Target, a nuclear transport factor 2 family protein from an unclassified Nocardia: MNMIFENELRHELAMLRAEVRELRDHRDIAALFDTFFFFEDRKSMNDEWAASVFTDDVLLELPPEDYRGIAGLAAHMTEVVALFGPTHHTTTDCHADVHGDHAVVRVNLTATHQHVSDGAVPLIVWGYLEADARRTAAGWRLSRMNFAKVMRTGEAPAGYAFDENLNVITVGD

Starting design, a 64-residue minibinder: DDDLTDEEKVARLRAKYPFISFLSSGMYPVDKVKDENGELTPYGEEMLEDYREFRRLKRRIRAR

This is the structural model for those sequences.
């Protein structure tokens, strides 16, 4: 007559499985950012990479321009990284708030960019990646990601300029 | 127009200004926005008004 003991074991096993799933969800969500920047910094982004990180309807709000959807995303990002020479992105402290099959995510980012031409001051930005993620049949994918700048140093890439007066005017209105 | 959703209005503004999300950090493409004296052009003034609408629409979408 060990039915009570067996029920306690089944309950504990269910709790352990739920905890393992929660840990795996957080690891898998954080890994999306690892995969994104590994391929970006190696300048090796392709359609398979894009499908491994993003939903087909993703909204990407990353400097210098917004991009919608997975079609052509790898080519778009390849043009973006061509604005620079070597780059180095570091992410830390992935915070995911998981609600069933979606999550709200925030990650610390430091992004360092050398320029194509010698002598230009490297662009370094600090801030946050903010994202939405969805659990798909193939695993977690980002459906939205934006960058919220805290600080930057250095020069803008060719074709762009910085002007903090535009930022102040927009906020002050 | 009157039949557009807030999401469709946002998408239209992104198409008009692909850099619109980065105006909050003062980043913009060279030319068009300011003249040789560093003052806003008519394009730059319209852009800032459209940016205010962009922000309002995004807040409204987020609140739902």
């Amino acid at each position: 007559m060990n039915m009570i003991f067996e029920n306690e074991l089944r309950h504990e096993l269910a709790m352990l499985r739920a905890e393992v799933r929660e840990l795996r969800d957080h690891r898998d969500i954080a890994a999306l950012f690892d995969t994104f920047f590994f391929f970006e910094d190696r300048k090796s982004m392709n359609d398979e990479w894009a499908a491994s990180v993003f939903t087909d309807d993703v909204l990407l709000e990353l400097p210098p321009e917004d991009y919608r959807g997975i079609a052509g995303l790898a080519a778009h990002m390849t043009e973006v990284v061509a604005l620079f020479g070597p780059t180095h992105h570091t992410t830390t402290d992935c915070h995911a708030d998981v609600h069933g099959d979606h999550a709200v995510v925030r990650v610390n980012l430091t992004a360092t960019h050398q320029h194509v031409s010698d002598g230009a001051v490297p662009l370094i930005v600090w801030g946050y990646l903010e994202a939405d993620a969805r659990r798909t049949a193939a695993g977690w994918r980002l459906s939205r990601m934006n960058f919220a700048k805290v600080m930057r140093t250095g020069e803008a890439p060719a074709g762009y300029a910085f002007d903090e007066n535009l930022n102040v005017i927009t906020v002050g209105d | 127009d009157d039949d557009l959703t807030d999401e469709e209005k946002v998408a239209r503004l992104r198409a008009k200004y692909p850099f619109i999300s980065f105006l909050s950090s003062g980043m913009y493409p060279v030319d068009k926005v300011k003249d040789e004296n560093g003052e806003l052009t008519p394009y730059g003034e319209e852009m800032l008004e459209d940016y205010r609408e962009f922000r309002r629409l995004k807040r409204r979408i987020r609140a739902r």

The site has two main parts. The binder's first two helices and their connecting loop meet an acidic target stretch, Glu61 to Asp66, with Pro63 and Pro64 at its center. Binder residues 26 to 30 pair, backbone to backbone, with target Gly159 to Asp163, and the third helix reaches toward the target's C-terminus. All structures and binding outcomes here are predicted from modeled complexes, not measured.

## Mutant 1

The edits are p.Phe22Ser and p.Ser25Phe, in the second helix. Phe22 lies along target Glu61 to Glu65, while Ser25 meets target Lys149 and Arg152. The pair is expected to help greatly, and this becomes the best design so far. Ser22 keeps the target prolines, and Phe25 reaches target Pro63, Val125, Phe147, Lys149 and Phe162. Less bulk at 22 or more burial at 25 could be responsible.

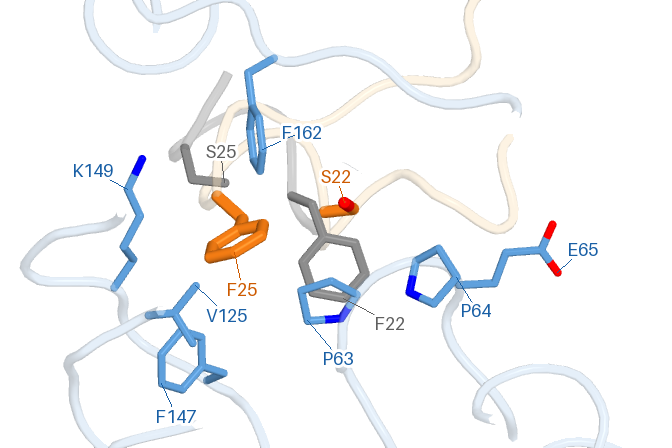
Edits p.Phe22Ser and p.Ser25Phe, old side chains gray and new ones orange, with target residues including Pro63, Pro64 and Phe147 in blue. In every panel, a dashed line is a polar contact in that particular model; a bond that most other predictions lack is treated as absent in the text.

## Mutant 2

Built on mutant 1, this carries p.Leu23Pro, p.Tyr28Phe, p.Lys34Gln and p.Phe54Leu. Tyr28 covers target Ala161 to Asp163 and Leu166, Lys34 forms a salt bridge with target Asp163, and Leu23 and Phe54 only graze the target. The set is expected to hurt badly, and no reliable complex emerges. Proline may distort the second helix, and glutamine lacks the bridging charge.

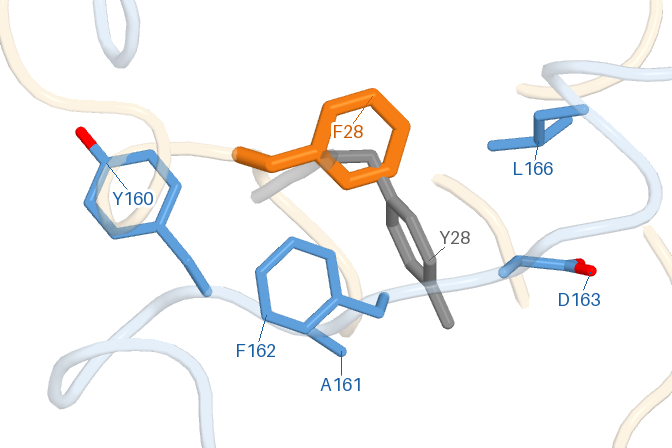
Edit p.Tyr28Phe, overlaid on the earlier pose, near target Ala161 and Leu166.

## Mutant 3

Here p.Tyr28Met and p.Val30Asn alter residues whose backbones pair with target Ala161 and Gly159, respectively. They are expected to hurt severely. The binder cannot be placed with confidence, perhaps because flexible methionine supports the strand less well than a ring.

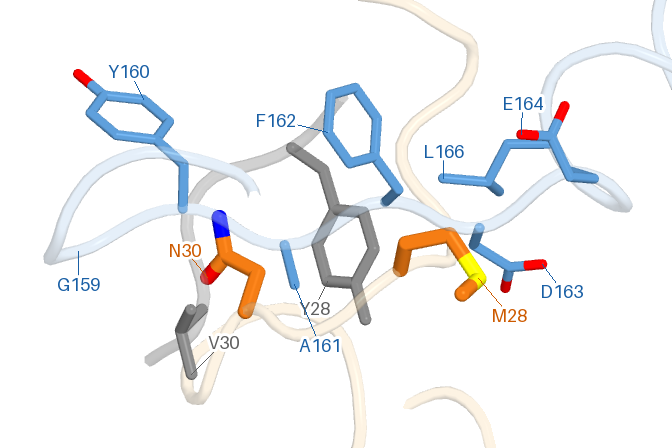
Edits p.Tyr28Met and p.Val30Asn on the earlier pose, along target Gly159 to Glu164.

## Mutant 4

This combines p.Ser22Trp, p.Tyr28Met, p.Val30Leu and p.Leu48Tyr. Ser22 sits against the target prolines, Tyr28 and Val30 follow the paired segment, and Leu48 rests on target Leu166. Together they are expected to hurt a great deal. The pose is uncertain, so crowding at 22 or 48 is only a guess.

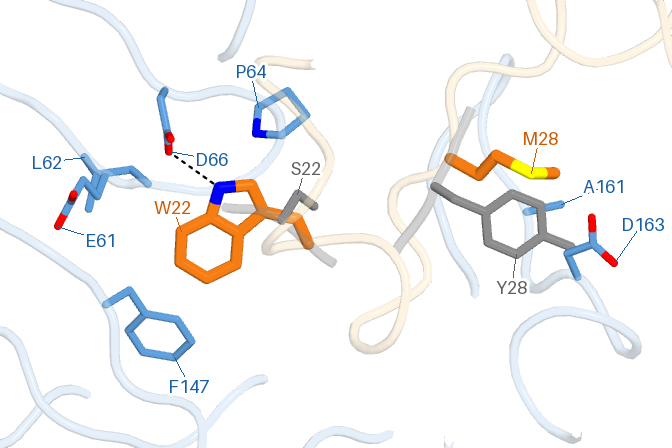
Edits p.Tyr28Met and p.Ser22Trp with target Glu61, Pro64 and Ala161.

## Mutant 5

The edits are p.Pro18Glu and p.Tyr51Phe. Pro18, in a loop, touches target Glu65 and shares a backbone hydrogen bond with Asp66; Tyr51 has no stable partner. The pair is expected to hurt considerably. Glu18 keeps the backbone bond but puts a negative charge beside target Glu65. Repulsion and a looser loop are plausible causes, though the edit at 51 may contribute.

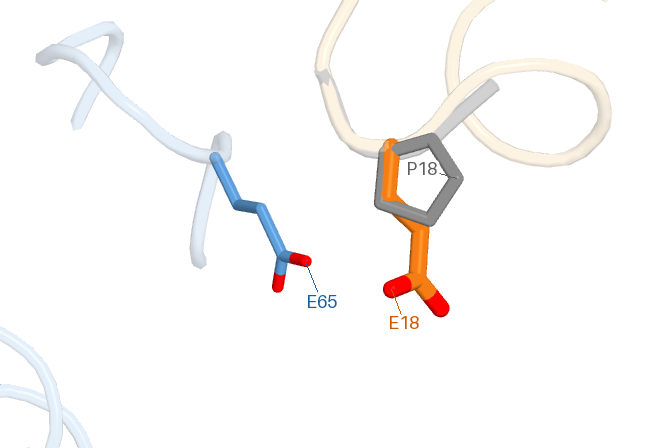
Edit p.Pro18Glu beside target Glu65.

## Mutant 6

With p.Phe25Leu and p.Lys34Arg, the ring against target Phe147 and the salt bridge to target Asp163 both get conservative replacements. These are expected to hurt sharply. Arg34 keeps the bridge, Leu25 misses target Val125 and Phe162, and binder Ser22 and Met27 stop packing against target Pro64. A shift in how the binder sits may be the cost.

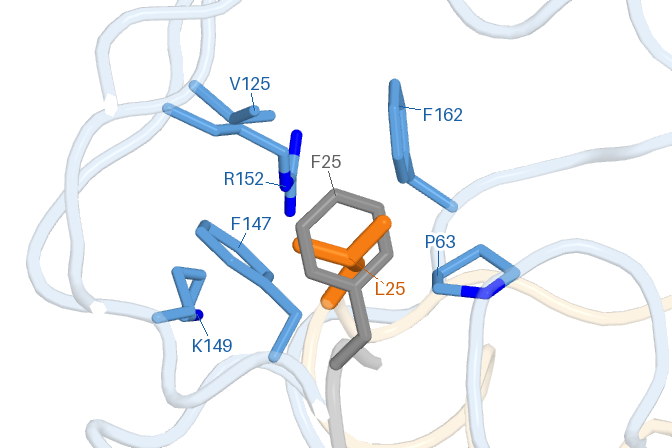
Edit p.Phe25Leu among target Pro63, Val125, Phe147 and Phe162.

## Mutant 7

Next come p.Arg14Glu, p.Ser24Phe, p.Arg52Tyr and p.Phe54Val. Arg14, in the first helix, bridges to target Glu61 and Asp66; the others make little or no contact. The combination is expected to hurt heavily and yields no dependable pose. An acid facing those carboxylates is the natural suspect.

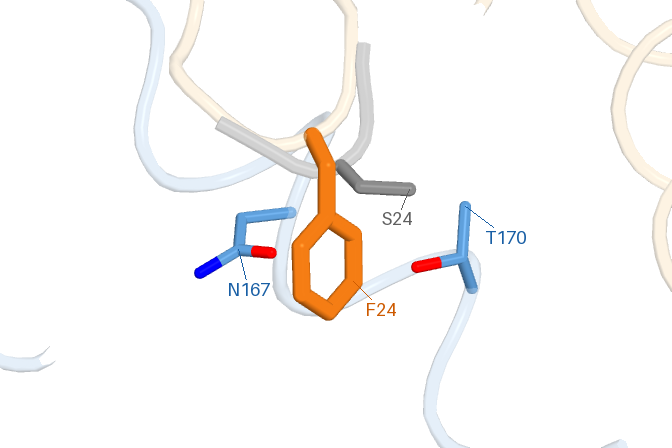
Edit p.Ser24Phe, superposed on the earlier pose, near target Asn167 and Thr170.

## Mutant 8

This has p.Ser24Gly, p.Tyr28His, p.Arg52Gln and p.Lys58Leu. Ser24 and Arg52 are peripheral, Tyr28 lies over the paired segment, and Lys58 bridges to target Glu61. The edits are expected to hurt greatly. His28 keeps its backbone bond but loses target Phe162 and Asp163, and Leu58 finds no lasting partner. Either loss could matter.

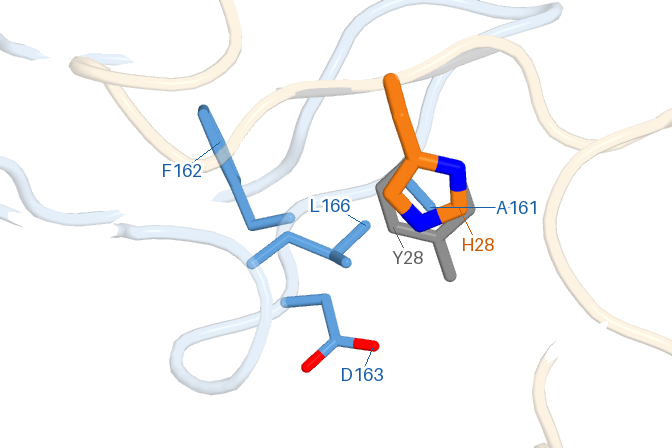
Edit p.Tyr28His with target Ala161, Phe162, Asp163 and Leu166.

## Mutant 9

The strand takes p.Met27Tyr and p.Tyr28Gln, the third helix p.Arg52Gln and p.Arg59Lys. Met27 nestles among target Pro64, Tyr160 and Phe162, Tyr28 reaches target Leu166, and the arginines scarcely engage. This is expected to hurt badly. No convincing complex forms, possibly because the strand's nonpolar packing is disturbed.

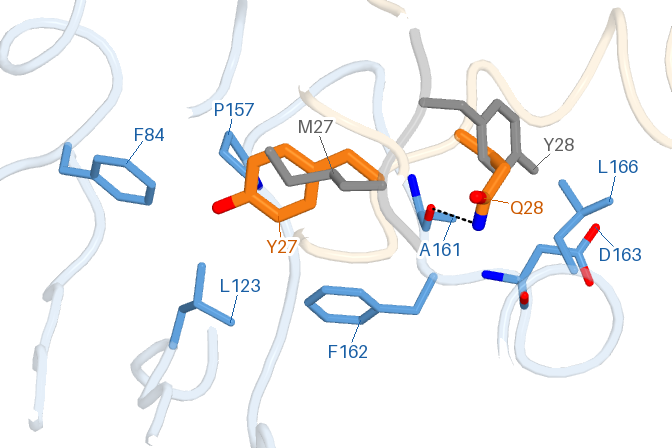
Edits p.Met27Tyr and p.Tyr28Gln with target Pro157, Phe162 and Leu166.

## Mutant 10

Both p.Tyr28Met and p.Lys34Asn replace residues that contact target Asp163. They are expected to hurt substantially. Met28 holds the backbone pairing but no longer lies against target Ala161 and Phe162, while Asn34 only brushes Asp163. Thinner packing and the missing salt bridge may both count.

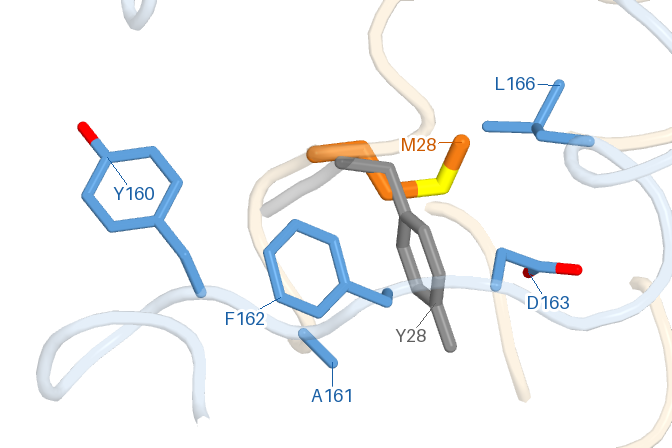
Edit p.Tyr28Met beside target Ala161, Phe162 and Asp163.

## Mutant 11

The edits are p.Pro18Gly, p.Ser21Phe, p.Phe25Ala and p.Pro29Asp. Pro18 and Ser21 hydrogen-bond to target Asp66, Phe25 meets target Phe147, and Pro29 leans on target Tyr160. The set is expected to hurt severely, leaving the pose unresolved. Losing the prolines' rigidity and the serine hydroxyl could explain it.

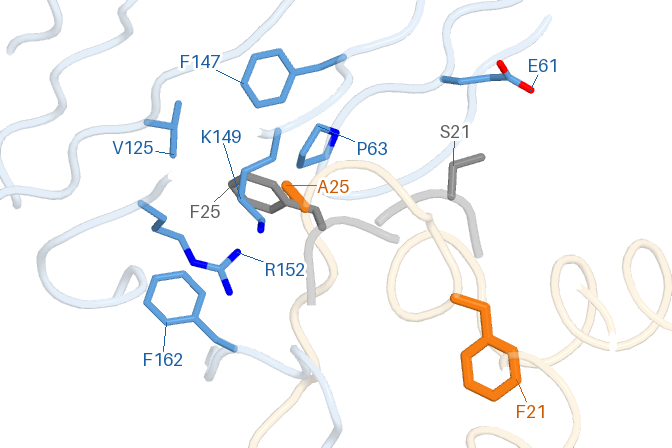
Edits p.Phe25Ala and p.Ser21Phe with target Glu61, Pro63 and Phe147.

## Mutant 12

Here p.Arg14Met joins p.Phe19Leu, p.Leu23Glu and p.Tyr51Gln. Only Arg14 is well engaged, with target Leu59, Glu61 and Asp66. These edits are expected to hurt a great deal. There is no trustworthy pose to inspect, but methionine cannot replace arginine's salt bridges.

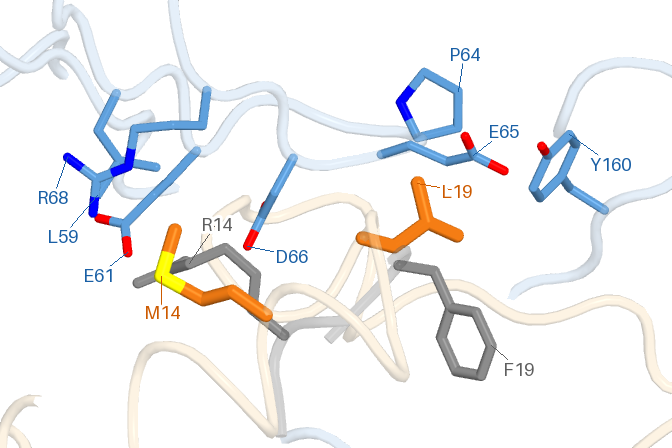
Edits p.Arg14Met and p.Phe19Leu on the earlier pose, near target Glu61, Pro64 and Asp66.

## Mutant 13

This carries p.Pro18Tyr, p.Ser24Asn, p.Tyr28Glu and p.Leu48Ala. Pro18 adjoins target Glu65, Ser24 skims target Asn167, and Tyr28 and Leu48 share target Leu166. Expected to hurt heavily, the mutant has no settled placement. Glu28 might repel target Asp163, and Ala48 would offer Leu166 less cover.

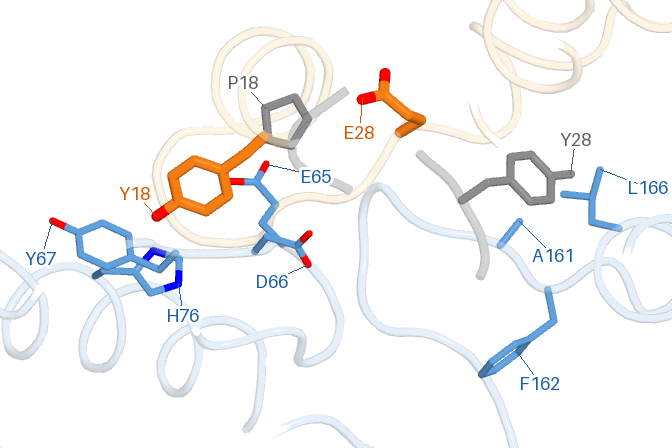
Edits p.Tyr28Glu and p.Pro18Tyr, overlaid on the earlier pose, with target Glu65, Phe162 and Leu166.

## Mutant 14

The consecutive edits p.Met27Phe, p.Tyr28Phe, p.Pro29Asp and p.Val30Glu rewrite the stretch facing target Gly159 to Asp163. They are expected to hurt greatly, and the pose is doubtful. The new carboxylates may suit this acidic target poorly, or a ring may not fit at 27.

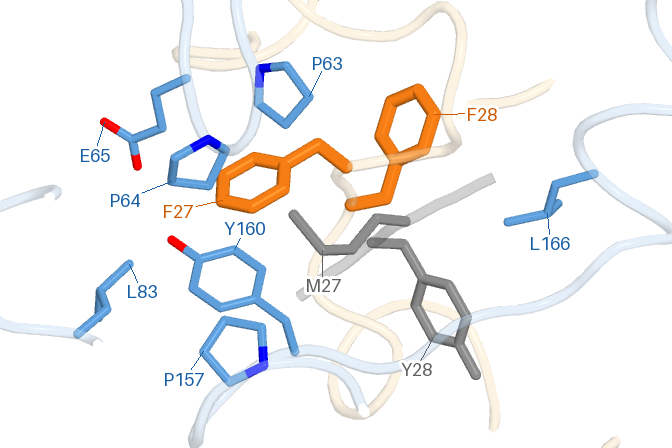
Edits p.Met27Phe and p.Tyr28Phe on the earlier pose, near target Pro64, Tyr160 and Leu166.

## Mutant 15

The edits are p.Gly26Leu and p.Leu48Val. Gly26 bonds to the backbone of target Asp163, and Leu48 touches target Leu166. The pair is expected to hurt sharply, with no credible docking. Position 26 may need glycine's small size or backbone freedom, although the shorter Val48 could share the blame.

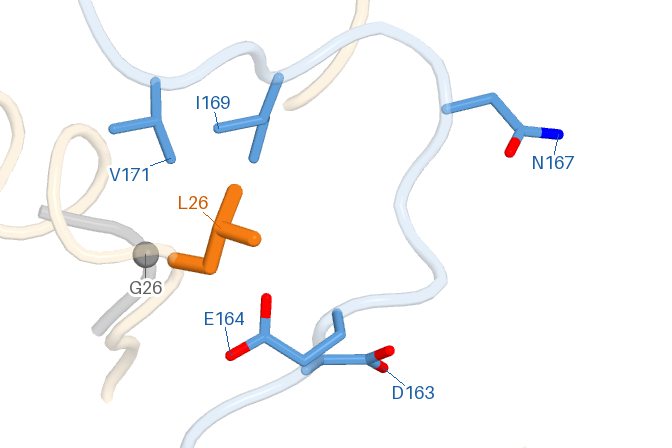
Edit p.Gly26Leu with target Asp163, Glu164 and Asn167.

## Mutant 16

This combines p.Ser22Pro, p.Phe25Val, p.Tyr28Phe and p.Lys58Arg, at positions contacting target Pro64, Phe147, Ala161 and Glu61, respectively. It is expected to hurt badly. The complex is poorly defined; proline and beta-branched valine may unsettle the second helix.

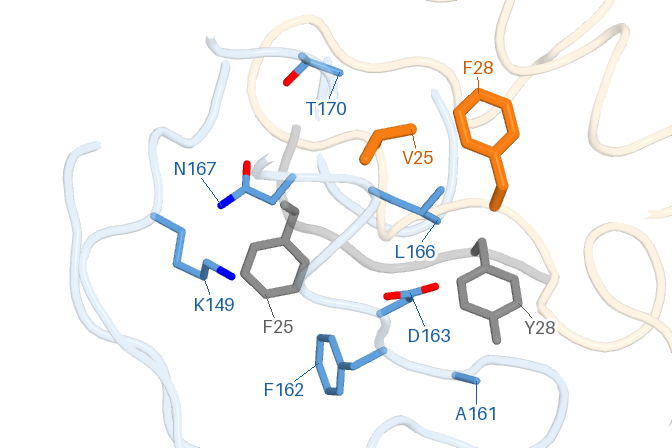
Edits p.Phe25Val and p.Tyr28Phe, superposed on the earlier pose, near target Lys149, Phe162 and Leu166.

## Mutant 17

Here p.Arg14Glu changes the partner of target Glu61 and Asp66, and p.Phe25Gly the residue against target Phe147 and Lys149. The two are expected to hurt severely. No clear pose results, plausibly through charge repulsion and a floppier helix.

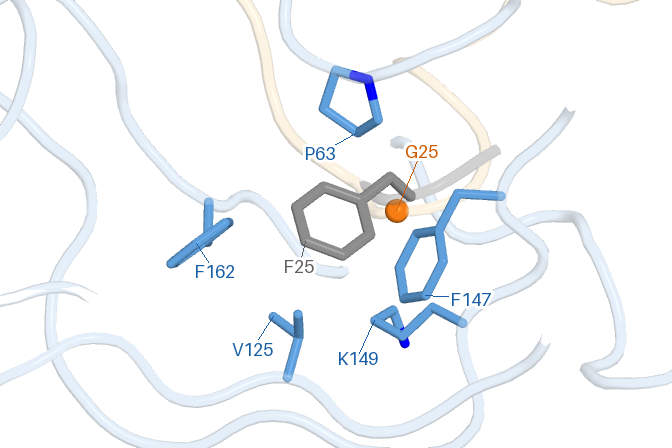
Edit p.Phe25Gly among target Pro63, Phe147 and Lys149.

## Mutant 18

The edits are p.Phe25Ser, p.Met27Leu, p.Tyr28Phe and p.Val30Lys. Phe25 occupies the patch around target Phe147, while the other three line target Gly159 to Asp163. The set is expected to help, and it replaces mutant 1 as the best design so far.

Leu27 and Phe28 keep their predecessors' partners. Lys30 retains target Gly159 and Tyr160 but loses Ala161, Ser25 holds only target Lys149, and binder Lys34 now also rests against target Asp163. The contacts do not readily explain the gain, though added positive charge may suit the acidic target.

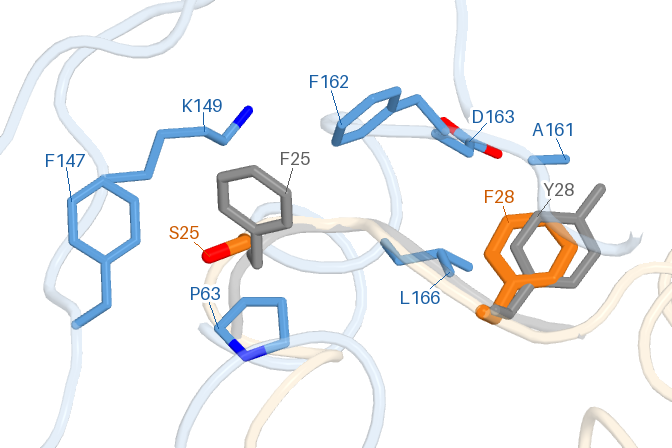
Edits p.Tyr28Phe and p.Phe25Ser with target Phe147, Lys149, Phe162 and Leu166.

## What the target wants

The best design overall is mutant 18: DDDLTDEEKVARLRAKYPFISSLSSGLFPKDKVKDENGELTPYGEEMLEDYREFRRLKRRIRAR

Its modeled interface is confident, and it is predicted to bind far better than the start. It carries p.Phe22Ser, p.Met27Leu, p.Tyr28Phe and p.Val30Lys. Position 25 is back to serine, so the ring there is dispensable in this setting, despite its broad contacts. No edit is tested alone, so individual preferences remain inferences.

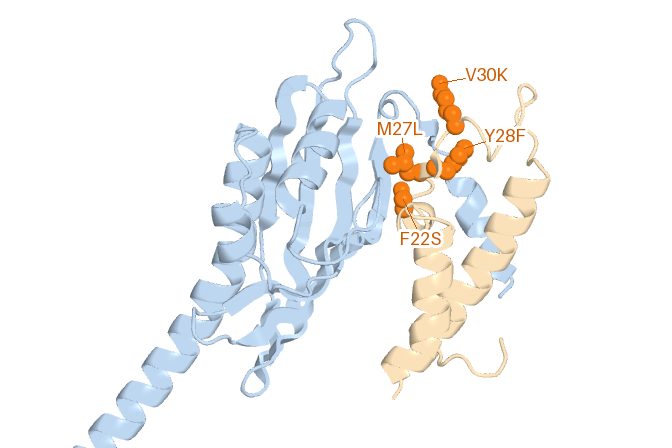
The final complex, target pale blue and binder pale orange, with side chains that differ from the start as orange spheres.

The predictions favor a binder that pairs its backbone with target Gly159 to Asp163. That segment does best with glycine at 26, leucine or methionine at 27 against target Pro64, Tyr160 and Phe162, phenylalanine or tyrosine at 28, and proline at 29. Position 30 bonds through its backbone and accepts valine or lysine. Binder Leu48 adds cover for target Leu166.

Around this core they favor positive side chains facing the target's acids: binder Arg14 at Glu61 and Asp66, binder Lys58 at Glu61, and binder Lys34 at Asp163. Binder Pro18 and small serines at 21 and 22 fit the target's proline-containing loop. They disfavor combinations that put acids at 14, 18 or 28 to 30, bulk at 21, 22 or 26, or proline in the second helix, and those that remove the ring at 28 or break these salt bridges.